# Fitting a nanobody to a CarD-like RNAP-interacting domain

This site asks a binder to do several kinds of chemistry at once: satisfy the backbone of an exposed strand, accommodate charged loops, and cover helices where polar and greasy side chains mix. The target is a CarD-like/TRCF RNAP-interacting domain-containing protein from Bacillales, and the binder is a 119-residue nanobody. None of these designs has been made or tested, so all structures and binding effects are predictions.

Target sequence: MFEIGDVVIYSEHGLCKIDDICKKELFGETRLYYVLHPLGEQTLKISTPVDGKKKRIMRTMNREEAVELMDVFGKPGIDWVDDPKHRARAYQALVQSGDRQKIAEVAGALMDKKLNTDQKIYDQDRKILNHVQSILFRELSMALGISIDEVADQVEERILAATPQ

Starting nanobody: QVQLVESGGGLVQPGGSLRLSCAASGRIYDDDTTNWVRQPPGKGLEWVSGIENDEQSMTYADSVEGRFTIIRDNDKKMVYLQMTSLKTEDTAVYYCARTLGRPFIDRYEGQGTQVTVSS

Predicted starting complex, target first:
């Protein structure tokens, strides 16, 4: 159960602050809702049921979890899907799952392709990667107590070190 | 493949109401967020509202919060935008789009539906 003022993770929006917990009557039904906004974007309001699916709202990562997650980037990622449209849908589904390990594996696979080949990645891949990086790296930055730039440097270093040269 | 078709636009006076519809054809996206975006005359795309596949988790832009209601019916493969208290600045072409949250909304699949709010 979260409280007003808590910083949480909400699905693909990343770090959010709980602004209110209130009853709302929608579609003839009254339920208890969290009202939250993404950090750094106060023009957007999110309402989600308190008794909804747990994968949409999660506590922030602690330091030990962040250290373990950093190790994901040094390991083989998820299987590459050759068709770009099928790949985009599969990766978006993994991002929506809220599973931090799977999300890191998506980021790792896309970054590995970008860093270890001279080929440009497709526009959809770039958008997915940019989104995941902006959210996941901010979460890692907060949990590890280092800057987002330092997170990015460490992630890239692990990916490059995992590549034979 | 899935196509999204918008309808329900029209000409309405300030303070009026409209209900936009977004019909999905082909395979339904049970795991997708469906969004409404709009393009005012001579401006870029502006995100309006989104609803998750649980039909209960909704997001609104501050400018429409309290006036617009997004509704999703997965059984009918429909998403609606109930608009009330319409203002002239709500004049735009409205599109629905299937994407991850707001950061991924930079394209749309349909022709859109025109909403014009004028005296």
């Amino acid at each position: 159960m979260f409280e007003i003022g808590d910083v949480v993770i909400y699905s693909e929006h990343g770090l959010c602050k709980i602004d209110d917990i209130c009853k709302k009557e929608l579609f003839g039904e009254t339920r208890l809702y969290y009202v939250l906004h993404p950090l750094g974007e106060q023009t957007l309001k999110i309402s989600t049921p308190v008794d909804g699916k747990k994968k949409r709202i999660m506590r922030t990562m602690n330091r030990e979890e962040a250290v373990e997650l950093m190790d994901v980037f040094g390991k083989p990622g998820i299987d590459w899907v050759d068709d770009p449209k099928h790949r985009a849908r599969a990766y978006q589904a993994l991002v929506q799952s809220g599973d931090r390990q799977k999300i890191a594996e998506v980021a790792g696979a896309l970054m590995d392709k970008k860093l270890n080949t001279d080929q440009k990645i497709y526009d959809q891949d770039r958008k997915i990667l940019n989104h995941v990086q902006s959210i996941l790296f901010r979460e890692l930055s907060m949990a590890l107590g280092i800057s987002i730039d330092e997170v990015a440097d460490q992630v890239e270093e692990r990916i490059l070190a995992a590549t034979p040269q | 493949q899935v196509q999204l078709v918008e309808s329900g636009g029209g000409l309405v006076q300030p303070g009026g109401s409209l209900r936009l519809s977004c019909a999905a054809s082909g395979r339904i996206y049970d795991d997708d967020t469906t969004n409404w975006v709009r393009q005012p005359p001579g401006k870029g795309l502006e995100w309006v509202s989104g609803i998750e596949n649980d039909e209960q988790s909704m997001t609104y832009a501050d400018s429409v919060e309290g006036r617009f209601t997004i509704i999703r019916d997965n059984d009918k493969k429909m998403v609606y935008l109930q608009m009330t208290s319409l203002k002239t600045e709500d004049t735009a072409v409205y599109y629905c789009a299937r994407t991850l949250g707001r950061p991924f909304i930079d394209r749309y699949e349909g022709q859109g539906t025109q909403v014009t709010v004028s005296s």

Numbering is sequential along each chain rather than by an antibody scheme. Each design mutates the template, meaning the best nanobody so far.

## 1. S57L and F104L

Binder S57, in CDR2, hydrogen-bonds to target T48, while F104, in CDR3, rests against target K127, I128 and H131. The predicted verdict on this pair is strongly unfavorable. No reliable pose emerges. Leucine may crowd the serine's space or poorly replace the ring, but the effects cannot be separated.

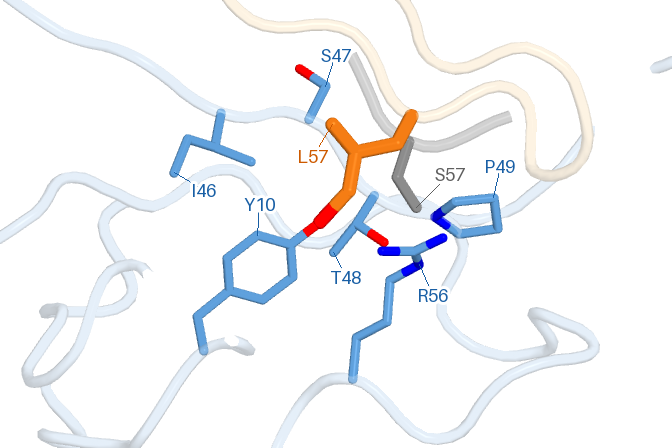
S57L near target T48 and R56, with the old side chain gray, the new one orange and target residues blue. Throughout, dashed lines are the polar contacts of just the one model drawn; the text follows the consensus of the predictions, so the two can differ.

## 2. D54N and E55D

In CDR2, D54 forms a salt bridge with target R56, and E55 grazes target F27. Predicted binding improves greatly, and this becomes the template. N54 only brushes target K54, and D55 lightly touches target R31, P49, K54 and R56. Elsewhere, binder D62 gains a hydrogen bond to the target L44 backbone, while other hydrogen bonds disappear. The local contacts do not explain so large a gain.

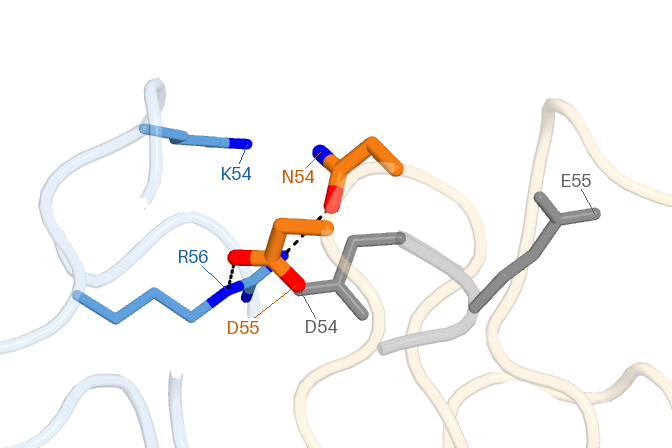
D54N and E55D beside target K54 and R56.

## 3. R102Y

R102, in CDR3, lies against target L44. Modelled affinity improves over the template, so the mutation is carried forward. Tyrosine keeps that contact and adds target Q42, probably because a flat ring covers this patch better than a flexible, charged chain.

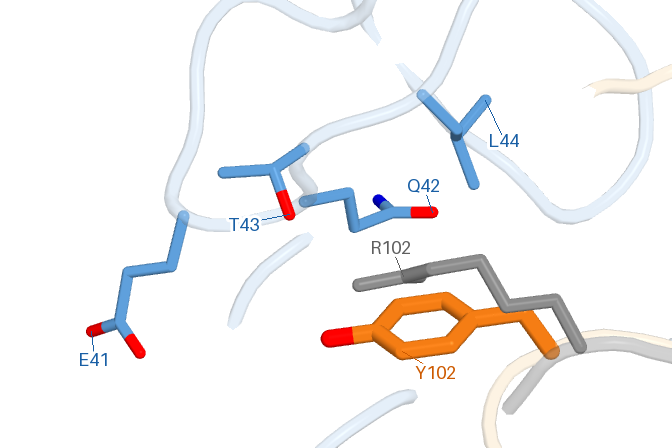
R102Y beside target Q42 and L44.

## 4. Y102S and P103H

Y102 covers target Q42 and L44, and P103 meets H131 on a target helix. Relative to the template, this is predicted to be a far poorer binder. It has no dependable pose. Losing the ring's surface, the proline's rigidity or both could be responsible.

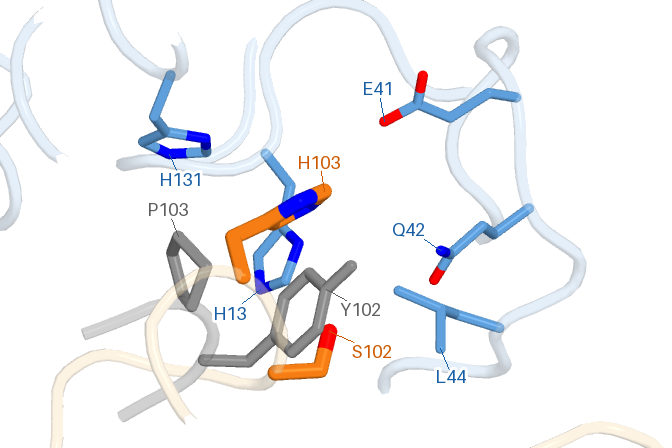
Y102S and P103H with target Q42, L44 and H131.

## 5. T59N and Y102L

T59 sits against I46 on the target strand, and Y102 against target Q42 and L44. Once both mutations are in, expected affinity is much lower. The binder cannot be placed with confidence. Asparagine suits strands less well than threonine, and leucine lacks an aromatic face, so either may contribute.

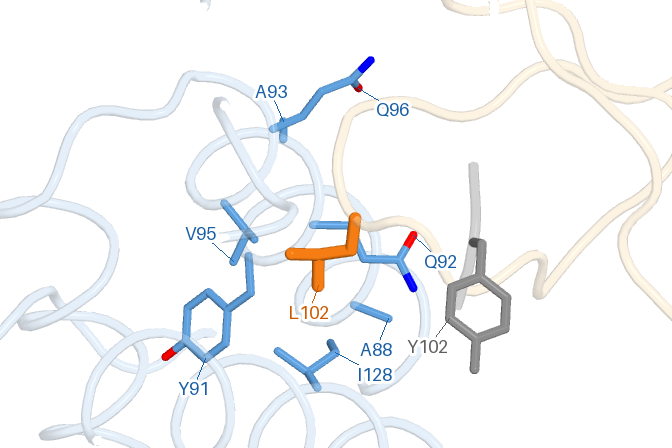
Y102L laid onto the earlier design's pose, with target Q92, V95 and Q96.

## 6. Q56D and P103A

Q56 skims several target residues, including R31 and Y33, while P103 touches target H131. With these mutations, the modelled grip is far worse. D56 forms a salt bridge with target R31 and contacts F27, but approaches the target's acidic E29. A103 still reaches H131. Charge repulsion or a looser CDR3 may outweigh the new bridge.

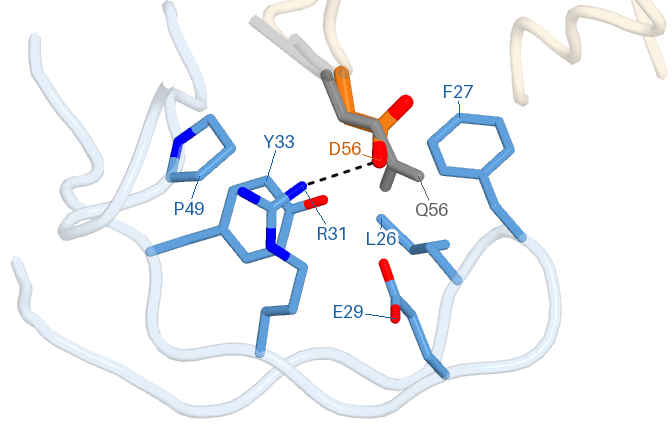
Q56D among target F27, E29 and R31.

## 7. L100Y and P103H

In CDR3, L100 leans on target Q92 and Q96, and P103 on target H131. The computed verdict is strongly unfavorable. Y100 retains only Q92, while H103 hydrogen-bonds to target Q42 and H131. Binder D62 loses its hydrogen bond to target L44 and its salt bridge to target K45, suggesting that extra bulk in CDR3 disturbs the neighboring interface.

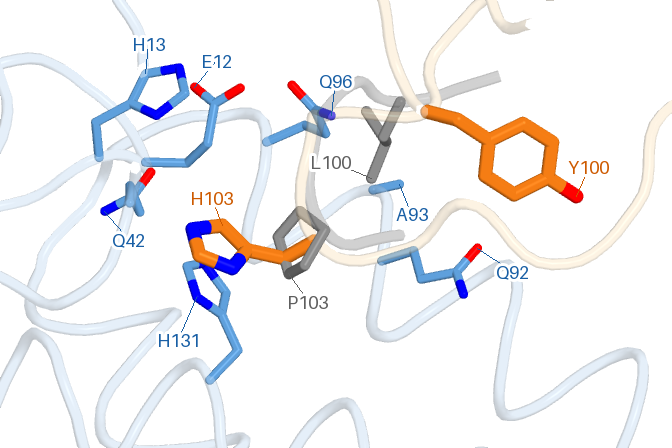
L100Y and P103H with target Q42, Q92, Q96 and H131.

## 8. E52R and Q56D

E52 forms a salt bridge with target R56, and Q56 makes only glancing contacts. Predicted binding worsens. R52 pairs with target E12 and D56 with target R31, but R52 also puts positive charge beside target R56. That repulsion, with the loss of the original bridge, plausibly cancels the gains.

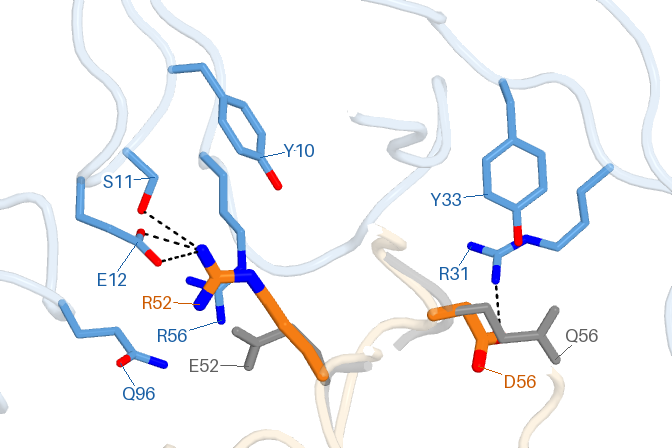
E52R and Q56D with target E12, R31 and R56.

## 9. Q56D and S57T

Q56 lies loosely near target R31 and Y33, and S57 hydrogen-bonds to target T48. Modelled affinity declines sharply from the template, and no convincing pose is found. Threonine keeps a hydroxyl, but its methyl may not fit. Q56D also appears in two earlier losing designs, so threonine cannot take the blame alone.

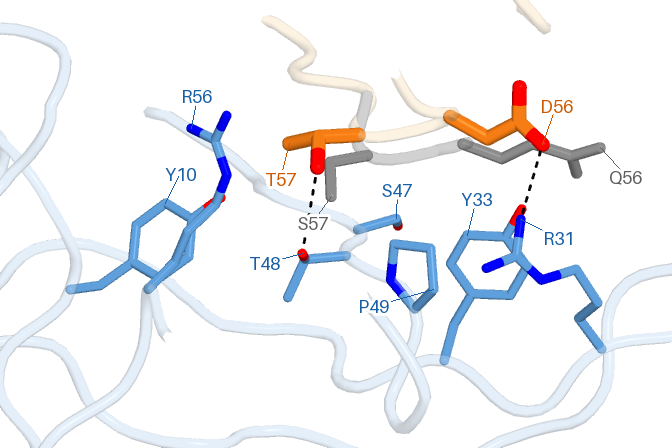
Q56D and S57T near target R31, Y33 and T48.

## 10. E52D and L100G

E52 pairs with target R56, and L100 contacts target Q92 and Q96. These mutations make a better predicted binder, which becomes the template. D52 bridges to both target K54 and R56, and binder S57 gains a hydrogen bond to that arginine. G100 makes no lasting contact. The shorter acid may fit the basic loop better, though glycine could also help by letting CDR3 settle.

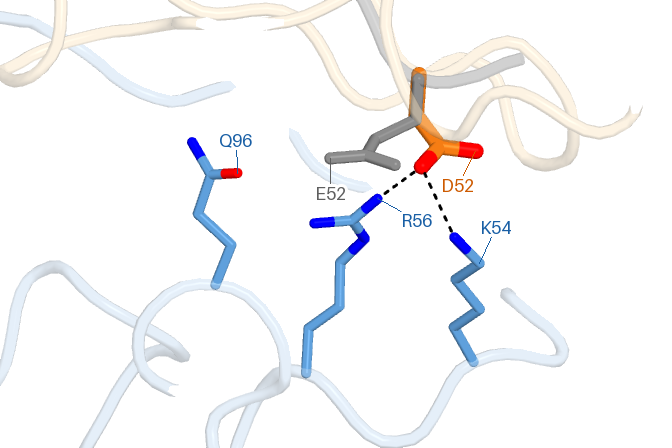
E52D beside target K54 and R56.

## 11. M58E

M58 pairs its backbone with target S47 and lays its side chain across target K24 and Y33. Once glutamate is in, expected affinity is lower. The backbone pairing survives and a salt bridge to K24 forms, but the packing goes. An exposed ion pair probably cannot repay the loss of that nonpolar cover.

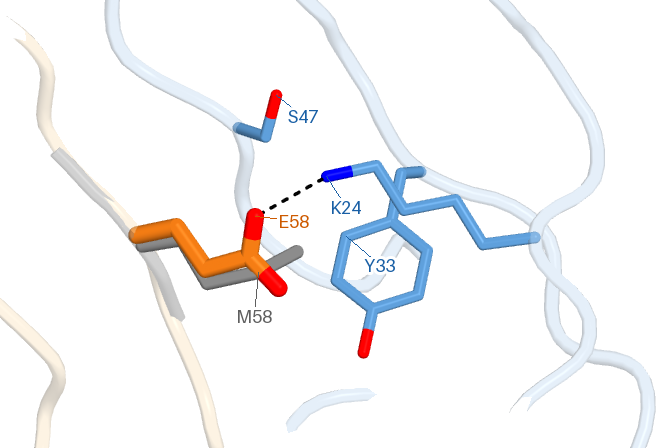
M58E with target K24, Y33 and S47.

## 12. F104L and D106Y

F104 now nestles among target Q92, V95, Q96 and I128, and D106 hydrogen-bonds to target Q124. This binder is predicted to grip far worse. Neither new residue holds a steady contact. Leucine may be too short to span the helical patch, though the lost hydrogen bond could matter too.

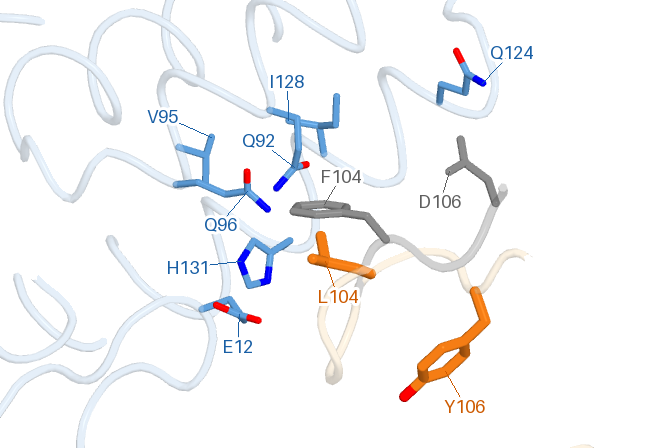
F104L and D106Y with target V95, Q124 and I128.

## 13. P103D

P103 rests on target H131. The predicted verdict on this single mutation is strongly unfavorable. Aspartate finds no stable partner, and binder F104 loses target Q96. Since designs with alanine or histidine here also fare badly, proline likely helps shape the loop.

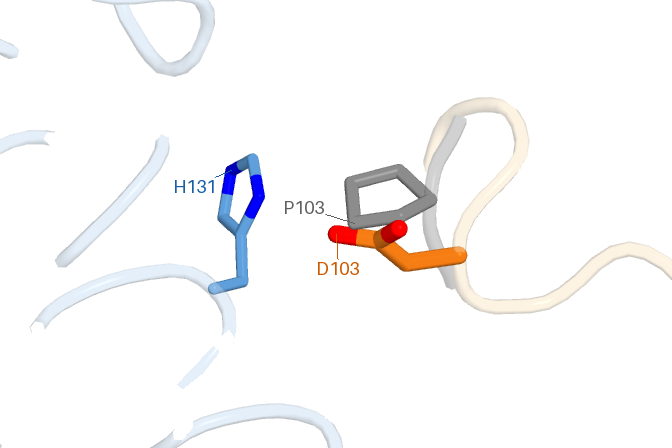
P103D beside target H131.

## 14. M58I and Y102R

M58 covers target K24, Y33 and S47, and Y102 covers target Q42 and L44. Computed binding worsens greatly. I58 keeps the backbone pairing but shifts its packing to target L26 and F27, while R102 merely grazes target Q92. Undoing design 3 probably accounts for part of the loss, leaving isoleucine's share uncertain.

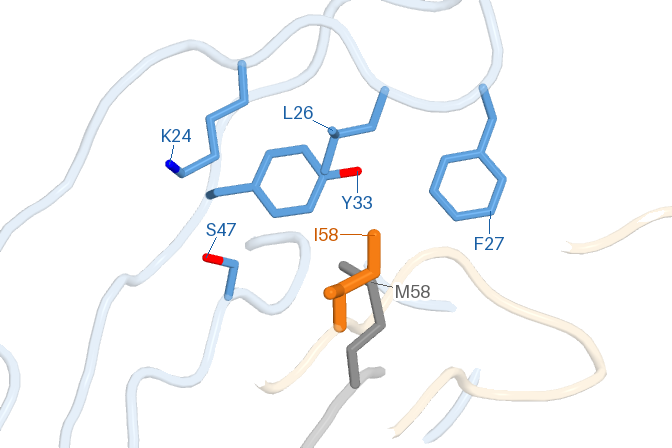
M58I among target K24, L26, F27 and Y33.

## 15. S57Y

S57 hydrogen-bonds to target T48 and R56. Predicted affinity falls steeply from the template, with no trustworthy pose. Together with the leucine and threonine designs, this suggests a tight space suited to a small polar side chain.

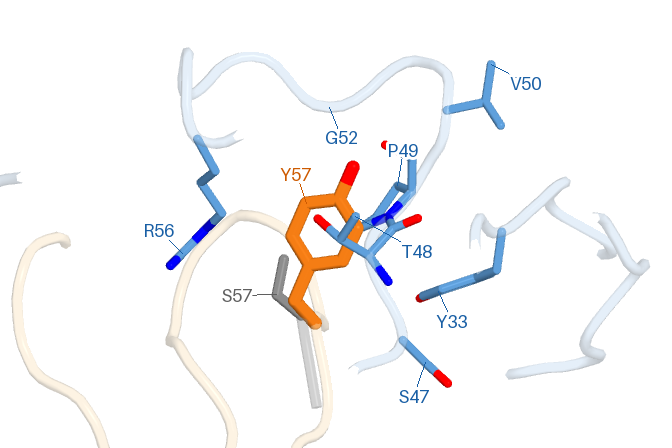
S57Y laid onto the earlier design's pose, near target T48 and R56.

## 16. R107Y

R107, late in CDR3, lies against target R89 despite their like charges. Relative to the template, tyrosine makes a far poorer binder in the model. The pose shifts, and Y107 contacts target K24 and pairs with the target S47 backbone. Removing an apparent repulsion seems to favor a different arrangement, though the contacts do not show why.

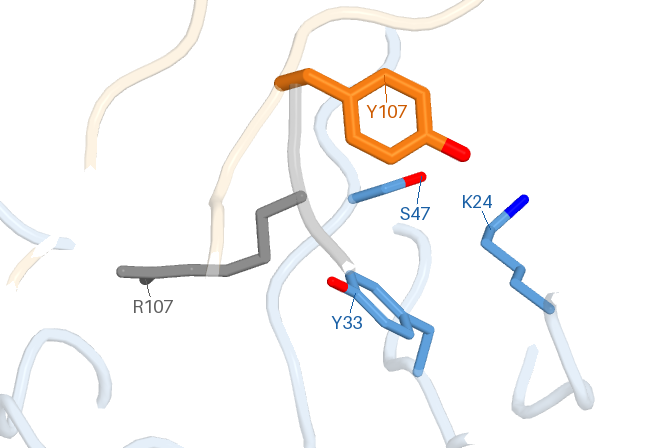
R107Y with the old binder laid onto the new pose, near target K24, Y33 and S47.

## What this target wants

The best overall is design 10, which carries E52D, D54N, E55D, L100G and R102Y. It is predicted to bind far better than the start, and its interface is modelled with confidence.

Final nanobody: QVQLVESGGGLVQPGGSLRLSCAASGRIYDDDTTNWVRQPPGKGLEWVSGIDNNDQSMTYADSVEGRFTIIRDNDKKMVYLQMTSLKTEDTAVYYCARTGGYPFIDRYEGQGTQVTVSS

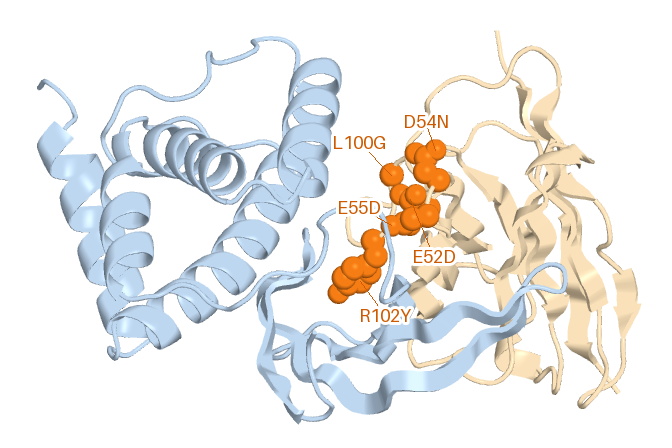
The final complex, with the target pale blue, the binder pale orange and side chains that differ from the start as orange spheres.

The predictions favor a binder that pairs the backbones of M58, Y60 and D62 with target S47, K45 and T43, with methionine supplying nonpolar cover. In CDR2, they favor short acids at 52 and 55 facing the target's basic loop, a neutral asparagine at 54 and a small serine at 57. In CDR3, they favor aromatic rings at 102 and 104 around P103, with D106 and R107 retained and no side chain needed at 100. The preferences at 52, 54, 55, 100, 104 and 106 rest on paired mutations, so they are less certain.

The models argue against bulk at binder position 57, acids at 58 or 103, tyrosine at 107, and probably aspartate at 56 or arginine at 52. Several losing designs gain a salt bridge, so weigh any new charge pair against the packing and loop shape it may cost.